Mutating a minibinder against A7UA95

The target was the protein with UniProt accession A7UA95.

Target sequence: ASLSLLSISDLVPDLQFIFFWMSNAIEILYFIQQKSPAYMQTIELMDDKAGSKESLLSATISANEEAMTILEEVIMYTFQQCVYYITKTLYVVLPGLLDCNPFGTEPSSEQCRRAAGVCVCAVCVMPEAVRRVVSVFQTTSDLLQQYQVHSEIQSQMFAYLFFFTNVSLFNQLIDKGPARGWFQRSRVLQIQASVKILLDWAKGAGHNHLAQKFFAKFCSTVTILASPPQQLSQMSWKALCAEHPSLKPVQLHRILTQYQLMAELGPLPIWQPSSEDEAYIYRTVDLLESFENH

Starting binder: SLRKRAEELIRKAQELLEKVEELIREAEEKGAPELVEELLKEAEELAQAAKRLARLAKIALERGDPELARLLLEAAKILLDLAEELIKLAERLLE

The predicted pose of the binder on its target:
């Protein structure tokens, strides 16, 4: 019950402490890395009257390596804590992308129409479900910048968030889509529009390449489902696999089956799997993705 | 307890920092080699980093994260032990 009420703003204070710990660990790790050669040089310049120089040098190397290892563990632990809190929020808000209508979100008032003066659908309010998702990504970006987190760690964070988004939306669509009507063409077009808003955010934030790589399976699925029937039915199985390499044979087969049903293209299979893939189109253990894979 | 351990490491770090200041003054009076002063400077920096880690561990305990606190205290202990070894070396070189 409490998880259903979570918003990213409720978690910001906890995230701020975690980023504070992470940032401090990174700073100290950097200090040790930059100073380790100086320690070694100081010891090597000593006169070795008692033959203890080699032992001190070895002990210093070992201590530095052990300290850096522990600090790397702190960084990894705090990174995992950040991801845990952020993805709990994402898990709650992501399903709304599948049910919202970005086209049917009219300006809520004549104030919006009059302020625009041009009657611009471009000034229509972002649907609340999409806003909640974008807000998670934006807040994460703001915190990472506030604490000046190293760019490599920022990239890893967003790579995982797009991966999580991809898995969550794909699994929900495949698992619940038939019962919820999410494979109907009008609904797919609405989903596509909602996803575009998130992708536009990713592009504006400088994360387009991460979204392209880690959000690929869900985006490919929506692209296929949104395709006109005349266009899609003329594509061979091999061509679809080449265009959508993120999709496993069982996943592509399921998507095409739902497409054929919703487009009322008859009961006879249109797309013939290659001989290589035919053994895999019924592997139901591969249908849904695991959140544990990176 | 981890809180007691954090307080002990902070106290130890403060003791080492006081000893470093004393040894720096001694090294200047004796005209010690620049290498002695470098050892003492590095020991000072290690003890300060360890104190910072121990203080962060106390914050982690107040927030109910003893596993993070344990990791921070382990790192602090290692840095303090290294700082102490550098101080001992500097003391011998001042003899």
């Amino acid at each position: 019950a409490s998880l259903s009420l979570l918003s990213i703003s409720d978690l910001v204070p906890d995230l701020q402490f975690i980023f504070f710990w992470m940032s401090n660990a990174i700073e100290i790790l950097y200090f040790i890395q930059q100073k380790s050669p100086a320690y070694m040089q100081t010891i090597e310049l000593m006169d070795d009257k008692a033959g203890s120089k080699e032992s001190l040098l070895s002990a210093t190397i070992s201590a530095n390596e052990e300290a850096m290892t522990i600090l790397e563990e702190v960084i990894m632990y705090t990174f995992q804590q950040c991801v845990y809190y952020i993805t709990k929020t994402l898990y709650v808000v992501l399903p709304g992308l599948l049910d919202c209508n970005p086209f049917g979100t009219e300006p809520s008032s004549e104030q919006c129409r009059r302020a625009a003066g041009v009657c611009v659908c471009a000034v229509c309010v972002m649907p609340e479900a999409v806003r909640r998702v974008v807000s998670v990504f934006q807040t994460t970006s703001d915190l990472l910048q506030q604490y000046q987190v190293h760019s490599e760690i920022q990239s890893q964070m967003f790579a995982y968030l797009f991966f999580f988004t991809n898995v969550s939306l794909f699994n929900q669509l495949i698992d619940k889509g038939p019962a919820r009507g999410w494979f109907q063409r009008s609904r797919v077009l609405q989903i596509q529009a909602s996803v575009k808003i998130l992708l536009d955010w990713a592009k504006g934030a400088g994360h387009n390449h991460l979204a392209q790589k880690f959000f690929a399976k869900f985006c490919s699925t929506v692209t296929i489902l949104a395709s006109p029937p005349q266009q899609l039915s003329q594509m061979s199985w091999k061509a679809l696999c080449a265009e959508h390499p993120s999709l496993k044979p069982v996943q592509l087969h399921r998507i095409l089956t739902q497409y054929q049903l919703m487009a009322e293209l008859g009961p006879l299979p249109i797309w013939q799997p290659s001989s290589e893939d035919e053994a895999y189109i019924y592997r139901t253990v591969d249908l849904l993705e695991s959140f544990e894979n990176h | 307890s981890l809180r007691k351990r954090a307080e002990e490491l902070i106290r130890k770090a403060q003791e080492l920092l006081e000893k470093v200041e004393e040894l720096i003054r001694e090294a200047e009076e004796k005209g010690a080699p620049e290498l002695v002063e470098e050892l003492l400077k590095e020991a000072e920096e290690l003890a300060q980093a360890a104190k910072r880690l121990a203080r962060l561990a106390k914050i982690a305990l107040e927030r109910g994260d003893p596993e993070l606190a344990r990791l921070l205290l382990e790192a602090a202990k290692i840095l303090l032990d290294l700082a102490e070894e550098l101080i001992k070396l500097a003391e011998r070189l001042l003899e």

Nothing here rests on measured binding; every structure and effect was predicted.

The first step combined E45W, I59Y and L68Y in the binder, and the predicted verdict was detrimental. Binder E45 had rested on target F31, I59 on target F17 and W21, and L68 among target W21, V74, Y77 and T78. The mutant could not be placed reliably on the target. The aromatic rings may have crowded the interface, but none could be blamed individually, and the starting design remained the baseline.

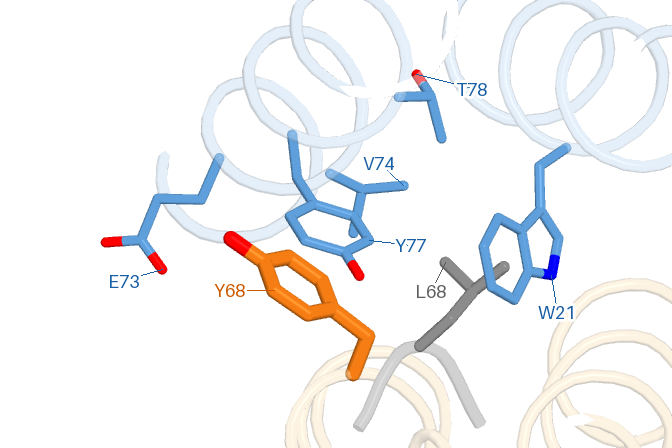
Binder L68Y among target W21, V74, Y77 and T78, with the old side chain gray, the new one orange and target residues blue. Each close-up shows one of several predicted models, with close polar atoms joined by dashes; the text follows the consensus of the predictions, so the two can differ.

With L35E, R52W, K58L and L89E, the binder was predicted to bind far more strongly. On its second helix, W52 gave up the arginine's salt bridge to target E27 but kept the hydrogen bond to N24 and lay against both N24 and I28. On its third helix, E89 still touched target M46 and L56 and added a hydrogen bond to S52. Binder E35 only grazed target T42 and L45, and position 58 had no consistent contact before or after. The broad ring and the new polar contact were plausible contributors, though neither was tested alone. This became the baseline.

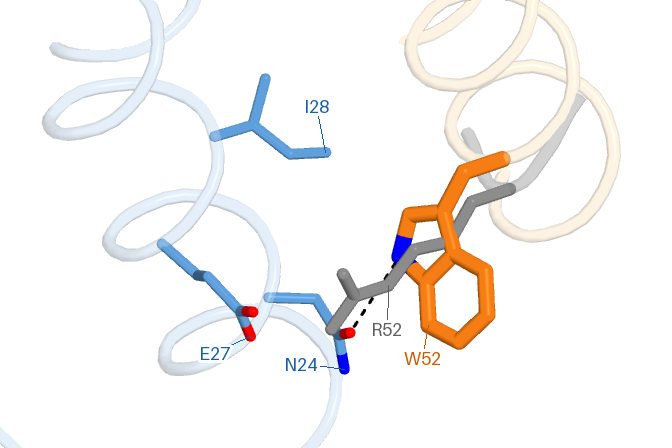
Binder R52W beside target N24, E27 and I28.

The W52F and E85L mutations were neutral for predicted affinity. Binder F52 still covered target N24 and I28 but, lacking a ring nitrogen, lost the hydrogen bond, while L85 settled onto target L56, which the glutamate had only brushed. Either both changes mattered little or they cancelled, and the baseline stood.

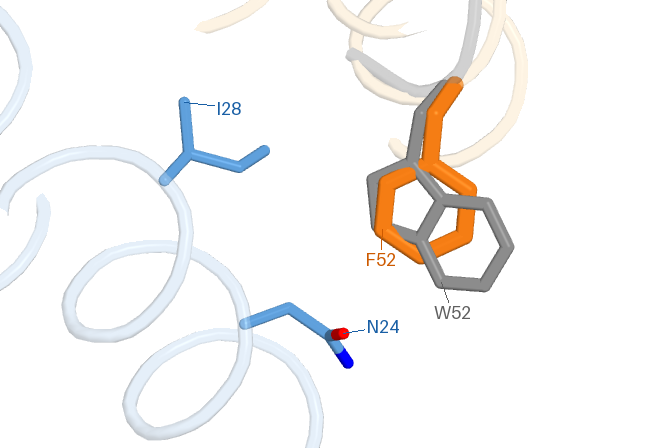
Binder W52F beside target N24 and I28.

When W52F was assessed with E89R, the modelled binder fell far short of the baseline. Binder R89 kept the glutamate's contacts with target M46, L56 and S52, but F52 lost target I28, and binder L39 and E42 came away from target T42. Since W52F had just been tolerated, the charge reversal was the likelier cause, although the contacts at 89 did not explain it.

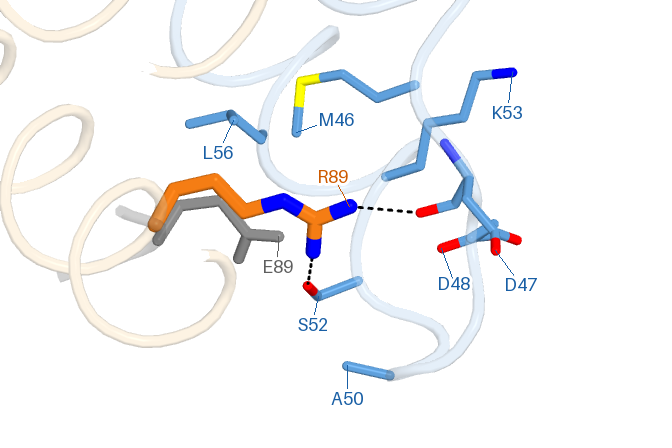
Binder E89R near target M46, D47, D48, S52, K53 and L56.

Swapping in I59K and I78L gave a weaker predicted binder, and both were dropped. Binder I59 had sat against target F17, F20 and W21, whereas lysine only skimmed F20 and W21. Binder L78 kept target E66 and exchanged A63 for A67. Losing hydrophobic cover on the aromatic patch seemed the simpler explanation, though the shift at 78 could have contributed.

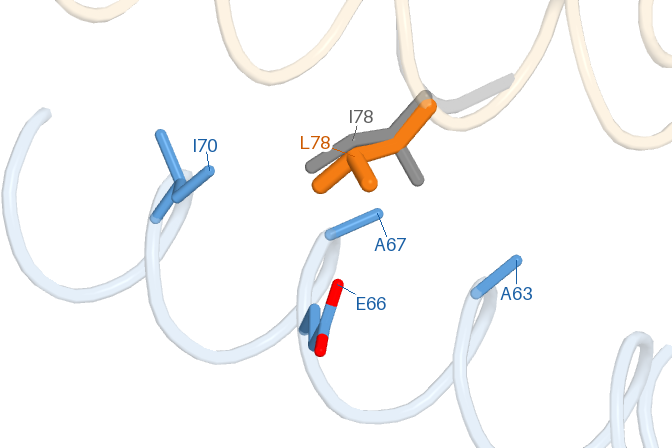
Binder I78L beside target A63, E66, A67 and I70.

For W52F with R63W, the computed verdict was inconsequential. Binder R63 had formed a salt bridge with target D14 and leaned on F17 and W21. Tryptophan kept those neighbours, hydrogen-bonded to D14 and reached target I18, while binder F52 again lacked the hydrogen bond to target N24. Extra packing may simply have offset the lost polar interactions. The baseline was unchanged.

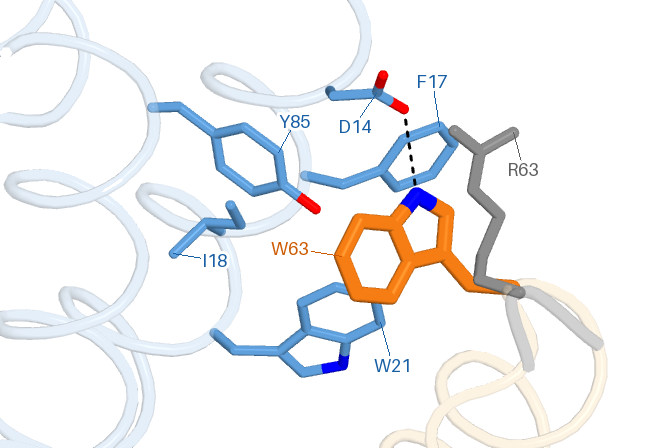
Binder R63W among target D14, F17, I18 and W21.

Given W52F and L56I, the binder was expected to bind slightly more strongly. Binder F52 stayed on target N24 and I28. Binder I56 kept target F20 and W21, let go of N24 and gained a backbone hydrogen bond to W21. Isoleucine branches closer to the backbone and may have seated the helix a little differently, but the small gain belonged to the pair, and both entered the baseline.

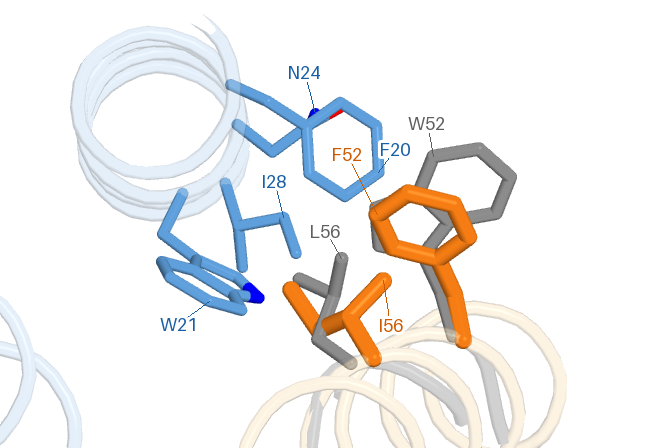
Binder L56I and W52F beside target F20, W21, N24 and I28.

The I56L and E67R mutations left predicted affinity about the same and were not kept. Binder L56 retained target F20 and W21, including the backbone hydrogen bond, so that bond did not require isoleucine. Binder R67 stayed on target Y77 and added a salt bridge to E73, with no evident net benefit.

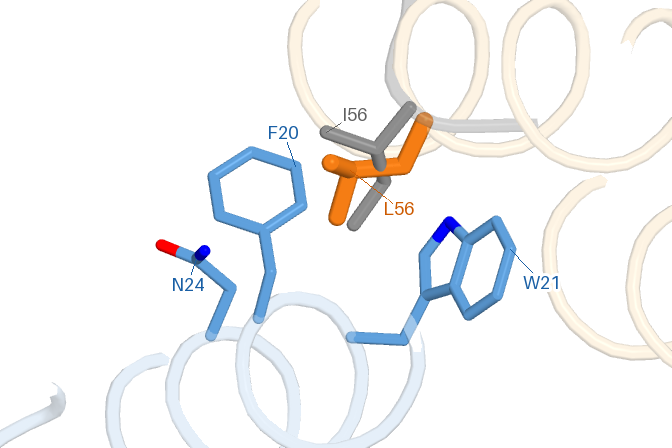
Binder I56L beside target F20, W21 and N24.

Assessed with I56L and I59W, the modelled binder performed like the baseline, which stayed in place. Position 56 held its contacts, while binder W59 kept target W21 and traded F17 for F20. The aromatic patch apparently tolerated a large hydrophobic residue here, but the ring moved the contact more than it extended it.

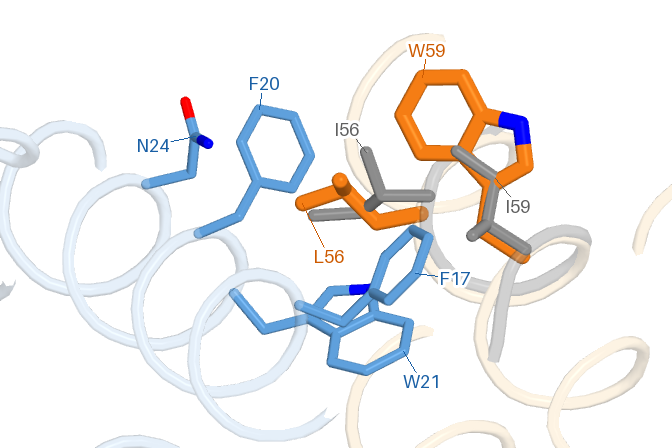
Binder I56L and I59W beside target F17, F20, W21 and N24.

Swapping in I56L and L82W left predicted binding level with the baseline. Binder L82 had touched target T60 and A63, and tryptophan also reached I32, Y39 and N64. Along the same helix, however, contacts were reshuffled, with binder L68, L71 and L79 losing target V74, I70 and A67, respectively. That may have offset the ring's wider reach, and the pair was not retained.

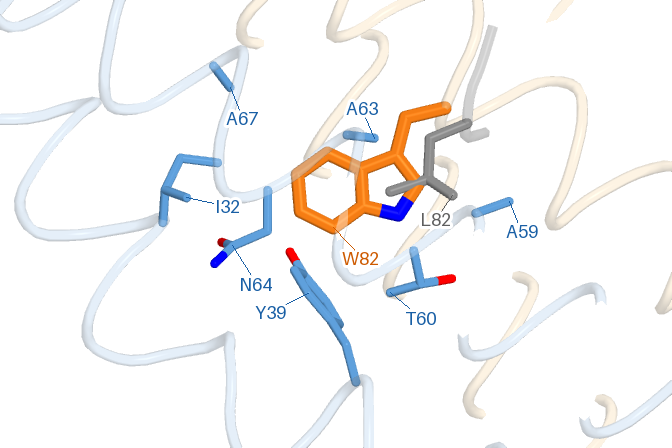
Binder L82W among target I32, Y39, T60, A63 and N64.

The predicted verdict on I56L with L68F was severely detrimental. Binder L68 had nestled among target W21, V74, Y77 and T78, and the mutant yielded no trustworthy binding arrangement. Leucine at 56 had been tolerated repeatedly, whereas both variants with a ring at 68 had lost their defined fit, suggesting a pocket too tight for aromatics. The baseline stood.

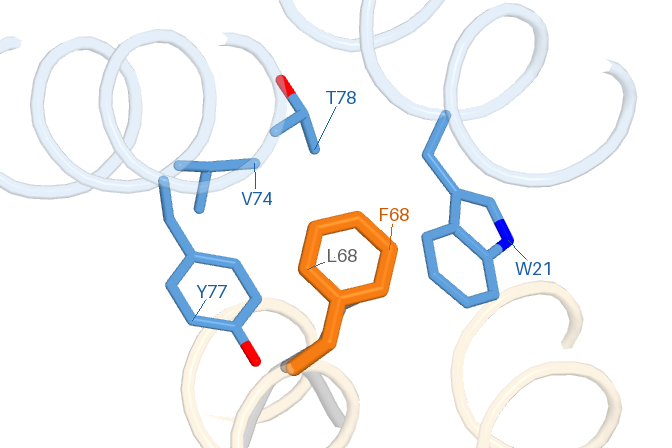
Binder L68F among target W21, V74, Y77 and T78.

With E42Y, E67R and E74R, the binder was predicted to bind slightly more strongly. Binder E42 had touched target Y39 and hydrogen-bonded to T42; tyrosine instead spanned target F31, S36, Y39 and T60, with a hydrogen bond to S36. Binder R74 rested on target I70, which the glutamate had scarcely reached, and R67 lay on target Y77 without the earlier salt bridge. A ring with a polar tip plausibly suited the mixed aromatic and hydroxyl surface, but the contributions could not be separated. All three joined the baseline.

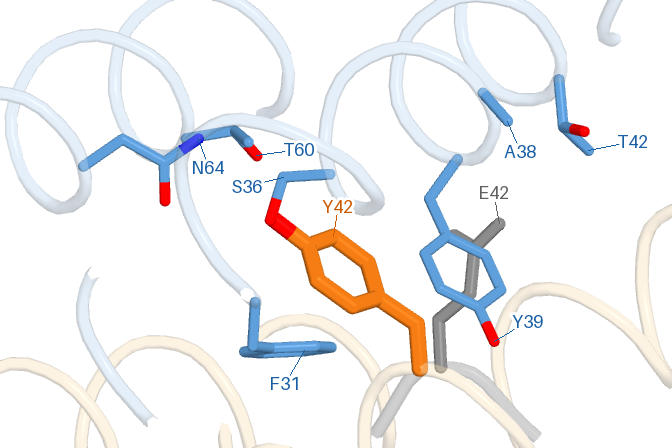
Binder E42Y among target F31, S36, Y39, T42 and T60.

The I56L and L71W mutations were neutral for computed affinity and were set aside. Binder W71 kept the leucine's contacts with target I70, E73 and V74 and added Y77. Meanwhile binder R67 left target Y77 and binder D65 lost its hydrogen bond to target Q81, so the ring may merely have exchanged one interaction for others.

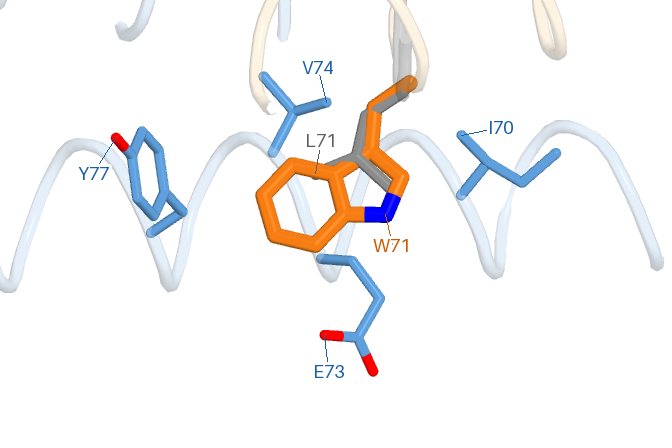
Binder L71W beside target I70, E73, V74 and Y77.

Assessed alone, I56F underperformed the baseline in the prediction and was dropped. Binder F56 still touched target W21 but lost F20 and the backbone hydrogen bond, and binder A60, R63 and L68 all parted from W21. The larger ring probably pushed its neighbours away from that shared tryptophan.

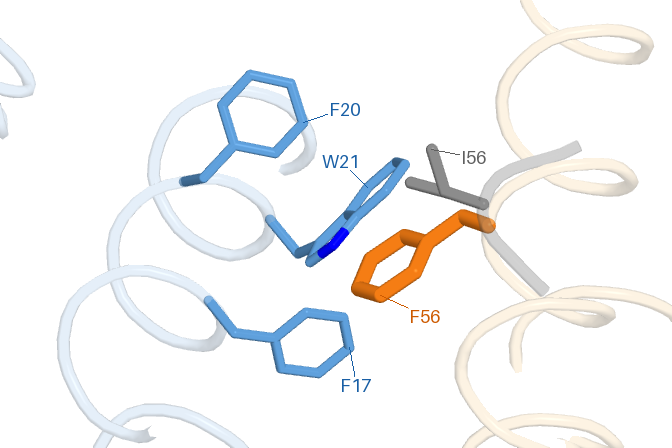
Binder I56F beside target F17, F20 and W21.

The best design carried L35E, E42Y, R52F, L56I, K58L, E67R, E74R and L89E, and was predicted to bind far better than the start.

Its sequence: SLRKRAEELIRKAQELLEKVEELIREAEEKGAPEEVEELLKYAEELAQAAKFLARIALIALERGDPRLARLLLRAAKILLDLAEELIKEAERLLE

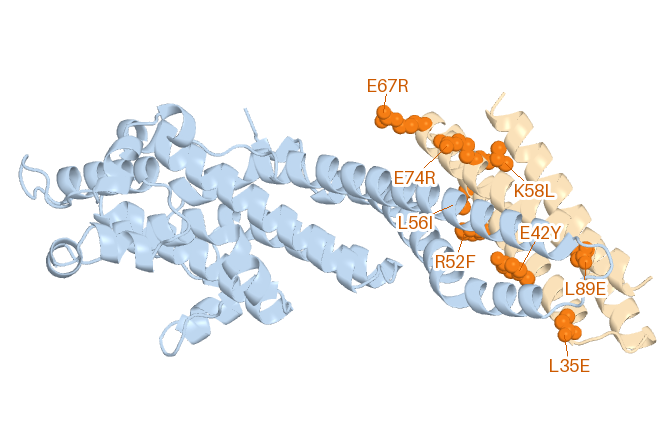
The whole final complex, with the target pale blue, the binder pale orange and side chains that differ from the start as orange spheres.

The predictions favored a binder whose second and third helices closed snugly around target W21, using I56, I59, A60, R63 and L68. That meant isoleucine or leucine at 56, a hydrophobic residue at 59, leucine at 68, and a side chain at 63 able to lie on the rings while bonding to target D14. Further along, they favored an aromatic at binder 52 over target N24, glutamate at 89 by target S52 and, more tentatively, tyrosine at 42 among target F31, S36 and Y39, though each arrived alongside other mutations.

Variants with tryptophan at binder 59, 63, 71 or 82 brought no net predicted gain. The choices to avoid were phenylalanine at 56 and, judging from combined mutations, aromatics at 68, lysine at 59 and arginine at 89.